# Antibody Fv variants against a plant U-box domain

The target is the U-box domain of U-box domain-containing protein 34 from Arabidopsis thaliana.

Target sequence: RAPSHYFCPILREIMEEPEIAADGFTYERKAILAWLEKHNISPVTRQKLDHFKLTPNHTLRSAIRDWKSRVRFS

Starting Fv, numbered sequentially along each chain: VH: QVQLVQSGAEVKKPGASVKVSCKAFGYSLTFYYVHWVRQAPGQGLEWVGWINFQLGKKNYAQKFQGRVTMTRDTSISTAYMELSRLRSDDTAVYYCARMYIGQDYMDIWGQGTMVTVSS VL: DIQMTQSPSSVSASVGDRVTIACRASESIYNLLNWYQQRPGKAPQLLIYAASSLQSGVPSRFSGSGSGTDFTLTINSLQPEDFATYYCQQAGGATSTFGGGTKLEIK

A model of the two together, with the target as the first chain:
Amino acid sequence: RAPSHYFCPILREIMEEPEIAADGFTYERKAILAWLEKHNISPVTRQKLDHFKLTPNHTLRSAIRDWKSRVRFS
Amino acid sequence: QVQLVQSGAEVKKPGASVKVSCKAFGYSLTFYYVHWVRQAPGQGLEWVGWINFQLGKKNYAQKFQGRVTMTRDTSISTAYMELSRLRSDDTAVYYCARMYIGQDYMDIWGQGTMVTVSS
Amino acid sequence: DIQMTQSPSSVSASVGDRVTIACRASESIYNLLNWYQQRPGKAPQLLIYAASSLQSGVPSRFSGSGSGTDFTLTINSLQPEDFATYYCQQAGGATSTFGGGTKLEIK
């Protein structure tokens, strides 16, 4: 129903605030922040992260919100 | 050697609770969800829920909301499932299974724990 | 919740035969479908993930196909060890659902 890449790999919930981590994967902001408090490795690749900077994934956030809007009114 | 080893068979009376354990040997469950799946005698597989081993976040099938509790102890790489207010139709083999974060499949399963509920 | 319907519920076949098992989802699950094999008295084992990807160590006589709502597990050249029950599983998202199972009996 929802595309699989709309789901946070950590929480397995559709993301509200998707953030791109150093590994190139997108996570729910609160989940990846909590993860980085405890770990310096990617949840997906198991490789050490080069940095802890998170970047909002505006395109994905828009896609998710558009999808939710269509599901609600279709 | 990658294993999930579950606790032994249990016999319970209606109304009681049971707690089944699932321990990882030879590795850490840090980057795994642990799923619980049950199978009544002669029946199919029924998903009970999962727990994110590192973070402790849980999600249960609606049928089990309010009766199931999933926990874990990260220091001994062990996940637990507790089912309360047992009924005779809870008689089943209960399996744990791991799923790597970022994947959508269960690759290693425990051997199963038979829980029998009878008066 | 997504319902998974397997057919047939059982099938009898001979060693060397080709068998096809179907699984249908109540709504599109894209390619997020897994197949498991369960031999009598044993825990399930993963055969196929993401509809068509073979798990490591699974013989090439097993294959999966489909997307959306309709999925198929095919076993070519059945072997005696393929006597088992096969389950499809809807994957992805917050929850999961198994099909009712298909029991494969070898003549």

Every structure and binding outcome here comes from computation, not measurement.

## Design 1

With heavy K57Y and heavy Y100L, the Fv is predicted to bind far better and becomes the template. Heavy Lys57 forms a salt bridge with target Glu13; tyrosine gives that up, keeps target Leu11 and adds Ile10 and Ala31, a nonpolar patch that plausibly suits a ring. Heavy Leu100 still rests against target Arg46 but lacks the tyrosine's hydrogen bonds to it and to the Pro43 and Val44 backbone. Heavy Leu55 also settles against target Ala34 and Trp35. Neither swap can take the credit alone.

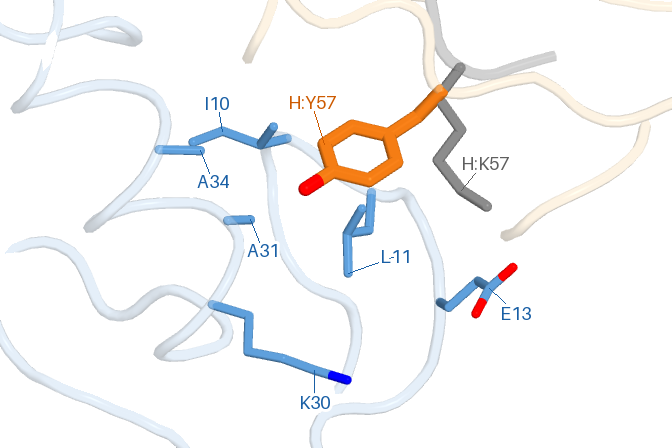
Heavy K57Y beside target Ile10, Leu11, Glu13 and Ala31, with the old side chain gray, the new one orange and the target blue. The close-ups each come from a single predicted structure, whose polar contacts are dashed; the description keeps to bonds found in a majority of the models.

## Design 2

Heavy Q54N with light I29D ranks far worse than the template. The shorter heavy Asn54 keeps the contacts with target Trp35 and His39 and adds a backbone hydrogen bond with Lys38. Light Asp29 forms a salt bridge with target Arg1, which isoleucine only grazes. These apparent gains do not explain the drop.

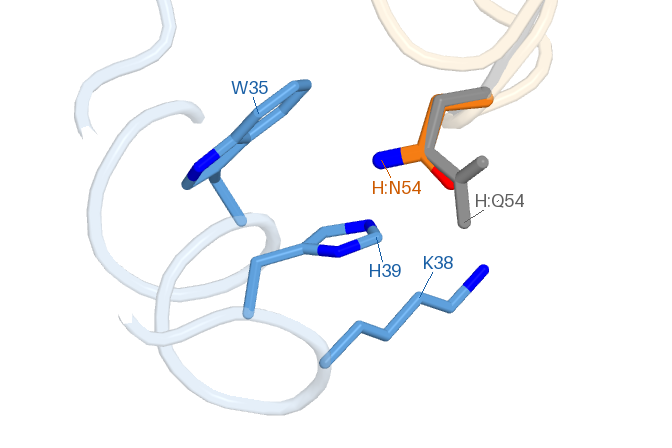
Heavy Q54N with target Trp35, Lys38 and His39.

## Design 3

Light E27L and light A94P leave predicted binding essentially unchanged, and neither is kept. Light Leu27 lies against target Arg1 instead of hydrogen bonding to its backbone. Light Pro94 loses alanine's main-chain bond with target Arg12 but meets Phe7. New packing may roughly offset the lost bonds.

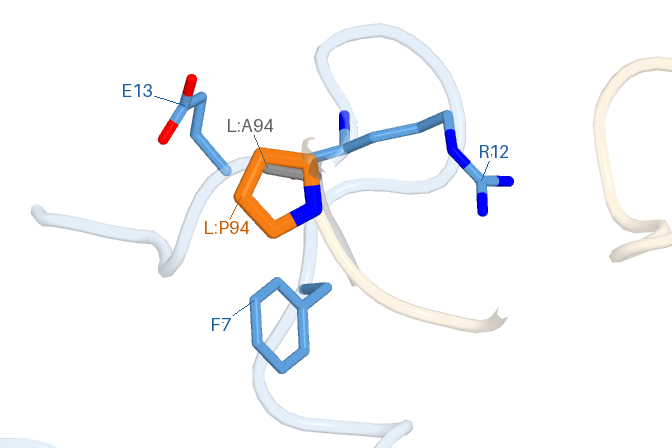
Light A94P near target Phe7, Arg12 and Glu13.

## Design 4

Light G92D is expected to reduce affinity sharply. The glycine makes a backbone hydrogen bond to target Arg1, whereas aspartate hardly reaches that residue despite its complementary charge. This stretch of CDR-L3 may need glycine's small size or conformational freedom to present its backbone.

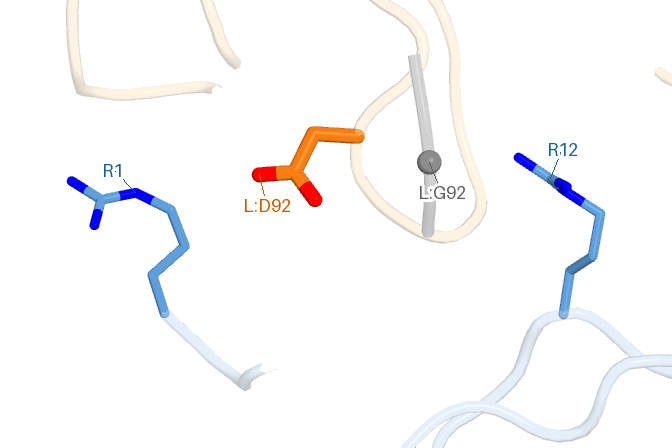
Light G92D with target Arg1 and Arg12.

## Design 5

The modelled interaction gets weaker with heavy T30V and heavy Q54L. Heavy Val30 makes closer contact with target His39 than threonine does. Heavy Leu54 lies against target Trp35 and Lys38 but cannot supply glutamine's hydrogen bond to His39. That loss may contribute, though the swaps are not tested apart.

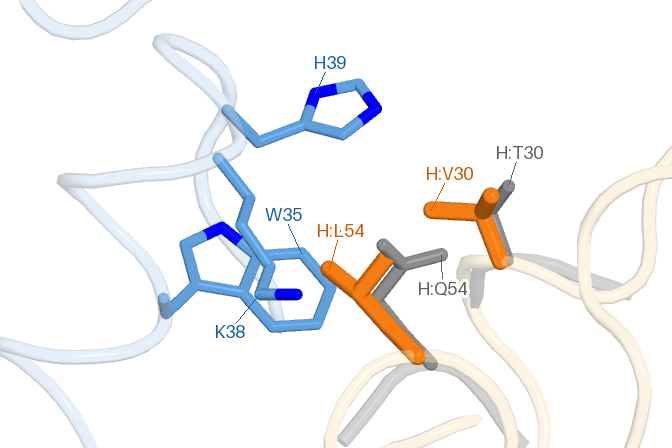
Heavy Q54L and T30V around target Trp35, Lys38 and His39.

## Design 6

Heavy Y33L with light A94V ranks about level with the template, which stays. Heavy Leu33 still touches target Arg12 but loses the ring's contact with Ile10 and the hydroxyl's bonds to the Pro9 and Ile10 backbone. Light Val94 trades a main-chain bond with target Arg12 for contact with Glu13. Those bonds seem dispensable, unless the swaps compensate for each other.

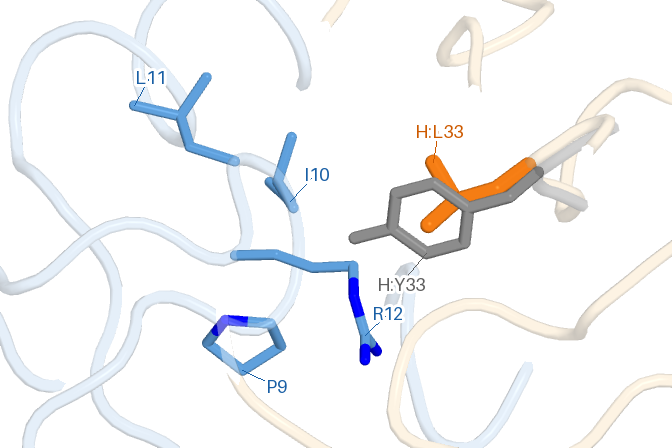
Heavy Y33L beside target Pro9, Ile10, Leu11 and Arg12.

## Design 7

Predicted binding is reduced by heavy L100D. Leucine's packing against target Arg46 gives way to a salt bridge, and heavy Tyr32 also engages that arginine. A possible reason is that the ion pair does not repay the cost of desolvating a short carboxylate and losing the leucine contact.

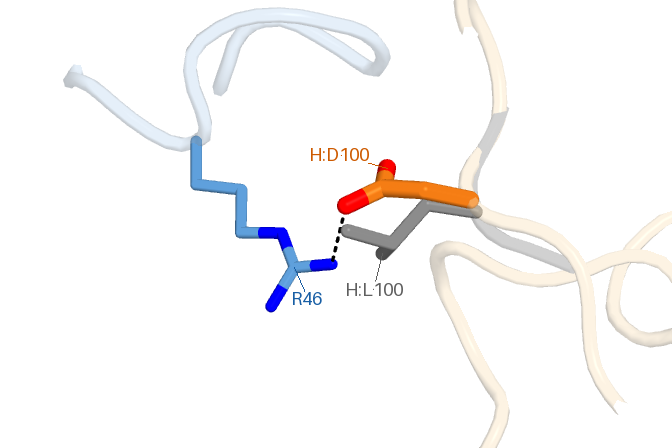
Heavy L100D next to target Arg46.

## Design 8

Combining heavy Y57E and light A91Y gives an Fv predicted to bind far worse. It docks differently: heavy Glu57 leaves the target's Ile10, Leu11 and Ala31 patch and only brushes Thr45. Light residue 91, formerly at the edge of target Arg1, now engages Arg46. With the whole pose shifted, neither swap can be singled out.

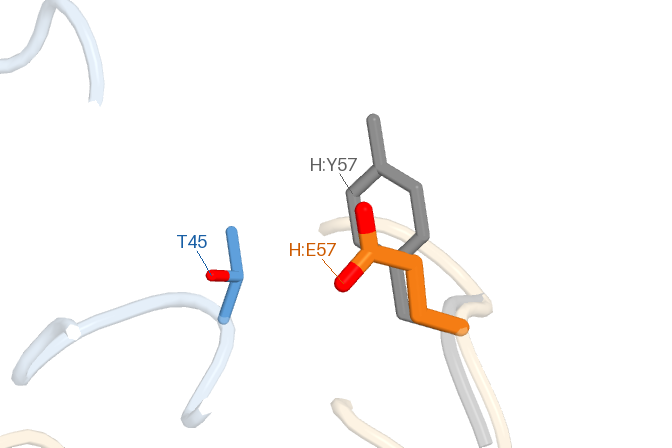
Heavy Y57E near target Thr45, with the old binder superposed on the new pose.

## Design 9

Heavy Q54E is expected to enhance affinity, and it enters the template. Like glutamine, glutamate lies against target Trp35 and His39 and hydrogen bonds to the histidine. Elsewhere, light Tyr30 picks up target Ala2. With contacts so similar, charge is a reasonable explanation: a carboxylate may suit a spot where target Lys38 and heavy Arg72 lie close together.

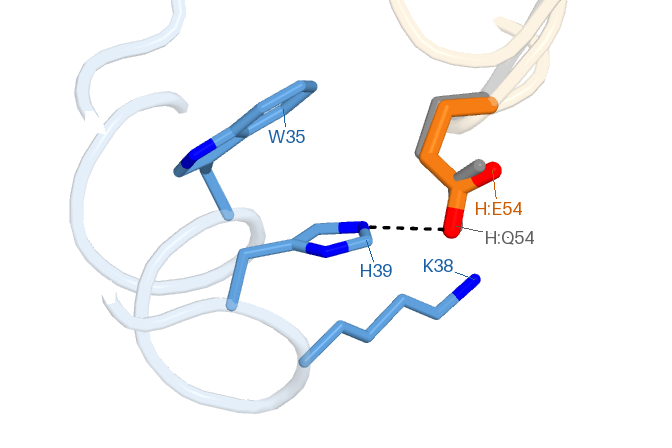
Heavy Q54E with target Trp35, Lys38 and His39.

## Design 10

With light G93K, the modelled interaction gets much weaker. Glycine's backbone hydrogen bond to target Arg12 disappears, as does that of neighbouring light Ala94, and the lysine only skims target Arg1 and Arg12. A long cation probably fits poorly near these arginines, and the loop may also depend on glycine's flexibility.

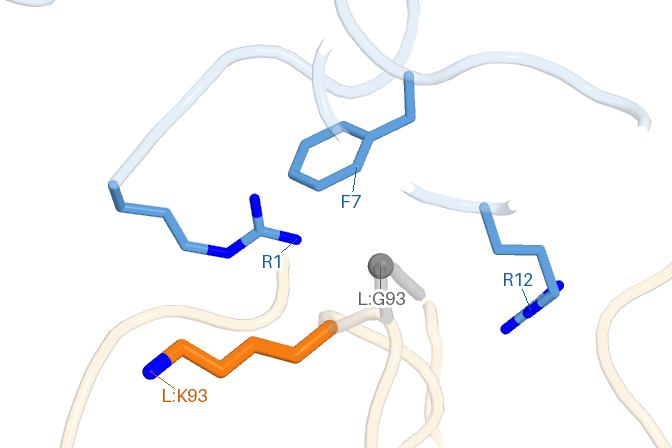
Light G93K among target Arg1, Phe7 and Arg12.

## Design 11

The pair heavy L55F and heavy M99E ranks worse. Heavy Phe55 retains target Ala34, Trp35 and Lys38 and adds Ile10, while heavy Glu99 replaces methionine's packing against target Arg12 with a salt bridge. However, heavy Tyr57 loses target Ala31, and heavy Ile101 loses target Trp35. Either crowding by the ring or burial of the acid could be responsible.

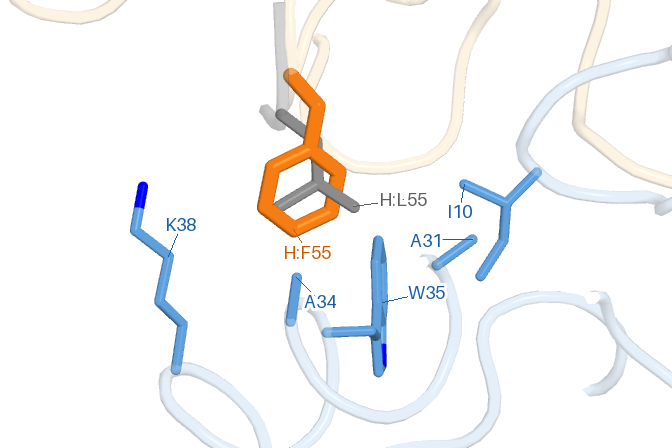
Heavy L55F beside target Ile10, Ala34, Trp35 and Lys38.

## Design 12

After heavy Y57I and light L32G, predicted binding is reduced. Heavy Ile57 holds target Leu11 but no longer spans Ile10 and Ala31, and light Gly32 gives up a marginal contact with target Ser4. Hydrophobicity without the ring's reach may be insufficient at heavy 57, although the new glycine could also loosen CDR-L1.

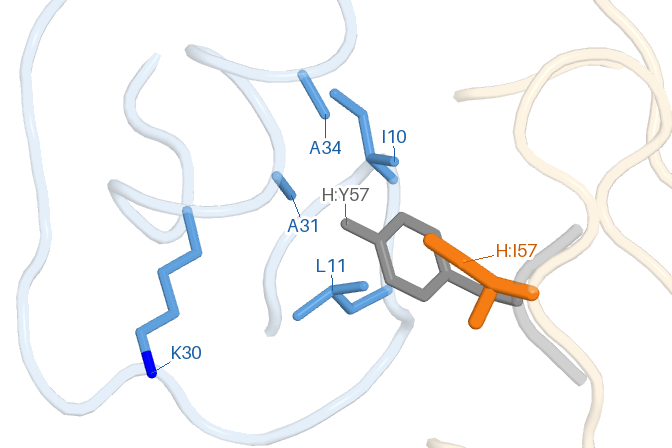
Heavy Y57I with target Ile10, Leu11 and Ala31.

## Design 13

Light A91D is predicted to bind about as well as the template and is not carried forward. Alanine has no lasting target contact, while aspartate forms a salt bridge with target Arg12. Heavy Asp104 and Gln103 lose their bonds to that arginine, so it appears simply to change partners.

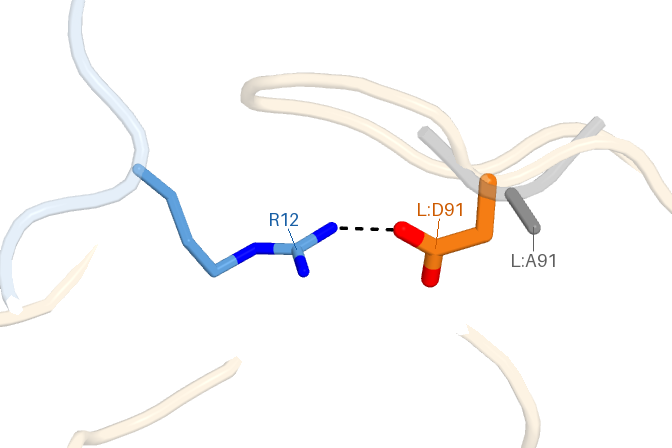
Light A91D next to target Arg12.

## Design 14

Together, heavy L55W and heavy L100W are expected to reduce affinity greatly. Heavy Trp55 keeps target Ala34 and reaches Ile10 but leaves Trp35 and Lys38. Heavy Trp100 keeps target Arg46, adding Ile41 and a bond to the Pro43 backbone, while heavy Phe31 loses target Pro43 and Arg46. The indoles seem to make their contacts at the expense of existing packing.

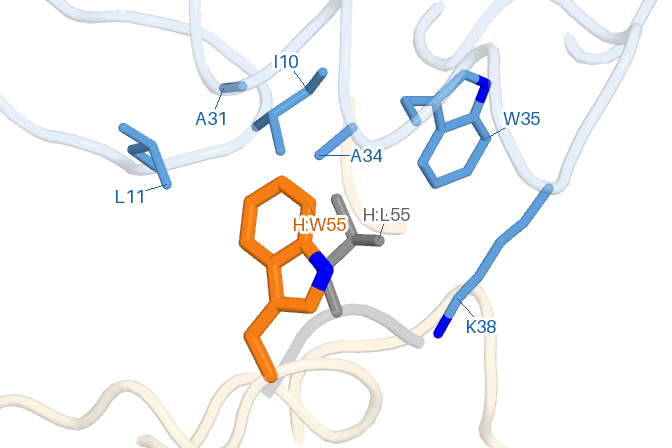
Heavy L55W among target Ile10, Ala34, Trp35 and Lys38.

## Design 15

An Fv carrying heavy I101Y and light Y30W is predicted to bind worse. Heavy Tyr101 keeps target Trp35 and Pro43 but loses isoleucine's contact with Pro9. Light Trp30 still covers target Arg1 through Pro3, without tyrosine's hydrogen bond to the Arg1 backbone. Either loss could matter.

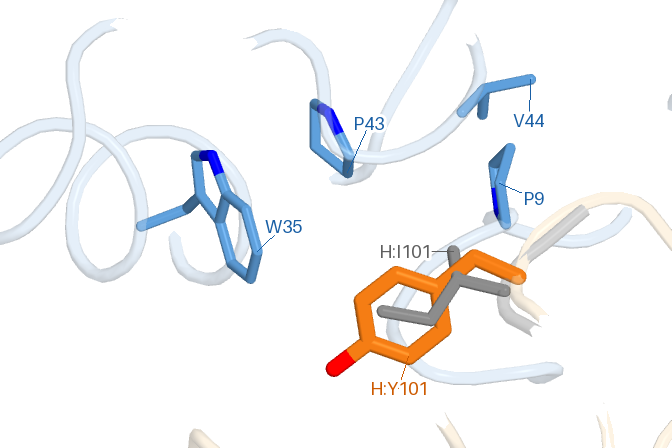
Heavy I101Y with target Pro9, Trp35, Pro43 and Val44.

## Design 16

Heavy L100W plus heavy D104E ranks far worse. Heavy Trp100 stays against target Arg46 and bonds to the Val44 backbone, and heavy Glu104 preserves the salt bridge with target Arg12. The losses lie elsewhere, including light Tyr30 against target Ala2, and do not clearly explain the fall. Tryptophan at heavy 100 is suspect because design 14 shares it, but neither design isolates it.

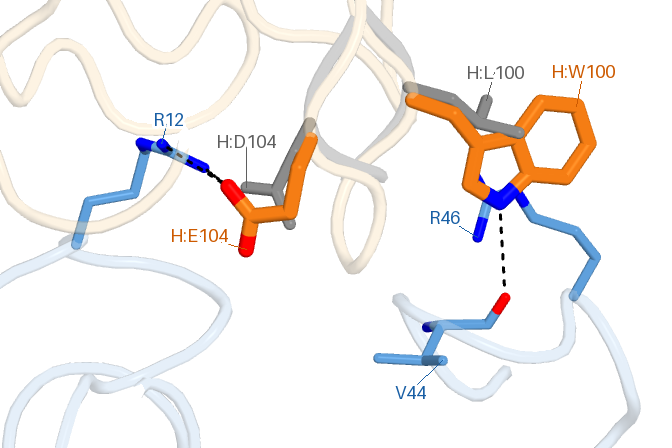
Heavy L100W and D104E with target Arg12, Val44 and Arg46.

## Design 17

Predicted binding is improved by heavy Y33F and heavy L100R, and both are kept. Heavy Phe33 retains the ring contacts with target Ile10 and Arg12 without the hydroxyl's backbone bonds, which already look dispensable in design 6. Heavy Arg100 lies against target Arg46 despite their like charges. Arginines can stack, which may make this tolerable, but the contacts do not establish which swap helps.

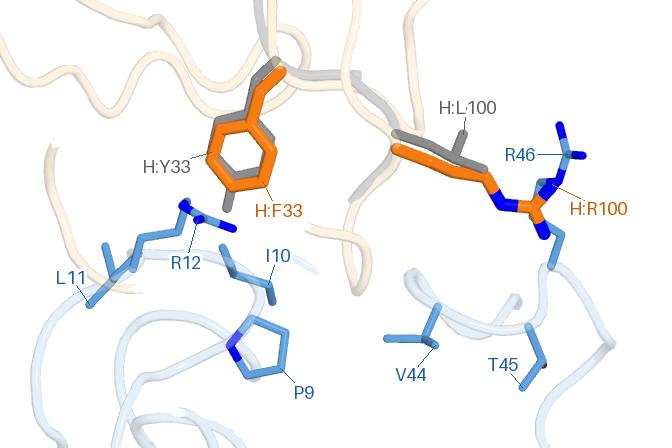
Heavy Y33F and L100R with target Pro9, Ile10, Arg12 and Arg46.

## The best design and what the predictions favor

Design 17 ranks best overall and is predicted to bind far better than the start, with a confidently modelled interface. It carries heavy Y33F, Q54E, K57Y and Y100R, with the light chain unchanged.

Final sequence: VH: QVQLVQSGAEVKKPGASVKVSCKAFGYSLTFYFVHWVRQAPGQGLEWVGWINFELGYKNYAQKFQGRVTMTRDTSISTAYMELSRLRSDDTAVYYCARMRIGQDYMDIWGQGTMVTVSS VL: DIQMTQSPSSVSASVGDRVTIACRASESIYNLLNWYQQRPGKAPQLLIYAASSLQSGVPSRFSGSGSGTDFTLTINSLQPEDFATYYCQQAGGATSTFGGGTKLEIK

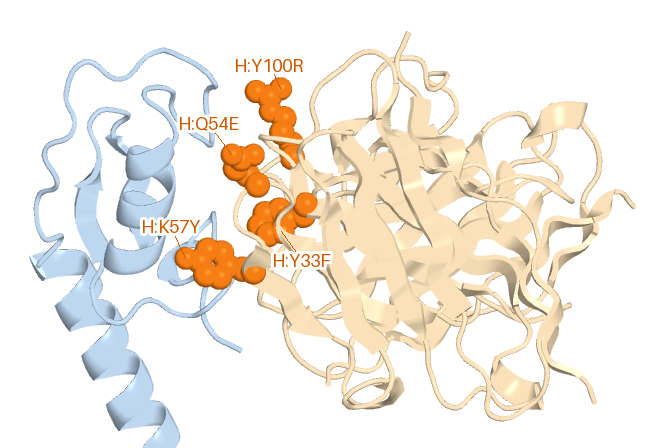
The final complex, with the target pale blue, the binder pale orange and side chains that differ from the start as orange spheres.

The predictions favor well-fitted nonpolar cover of target Ile10, Leu11, Trp35 and Pro43: aromatic rings at heavy 31, 33 and 57, with leucine at heavy 55 and isoleucine at heavy 101. Beside target Lys38 and His39 they favor heavy Glu54, the only gain traced to a single swap. Against target Arg46, leucine or arginine at heavy 100 appears preferable to aspartate or a bulky aromatic, though much of that evidence comes from paired swaps.

Target Arg12 is held by packing from heavy Phe33, Trp50 and Met99, the charge of heavy Asp104 and the backbone of light Gly93. Light Tyr30 and Gly92 help secure target Arg1. The predictions argue against putting charged side chains in place of those glycines, enlarging heavy Leu55, or adding acids merely to pair with the target's arginines, since no design that gains such a salt bridge ranks better.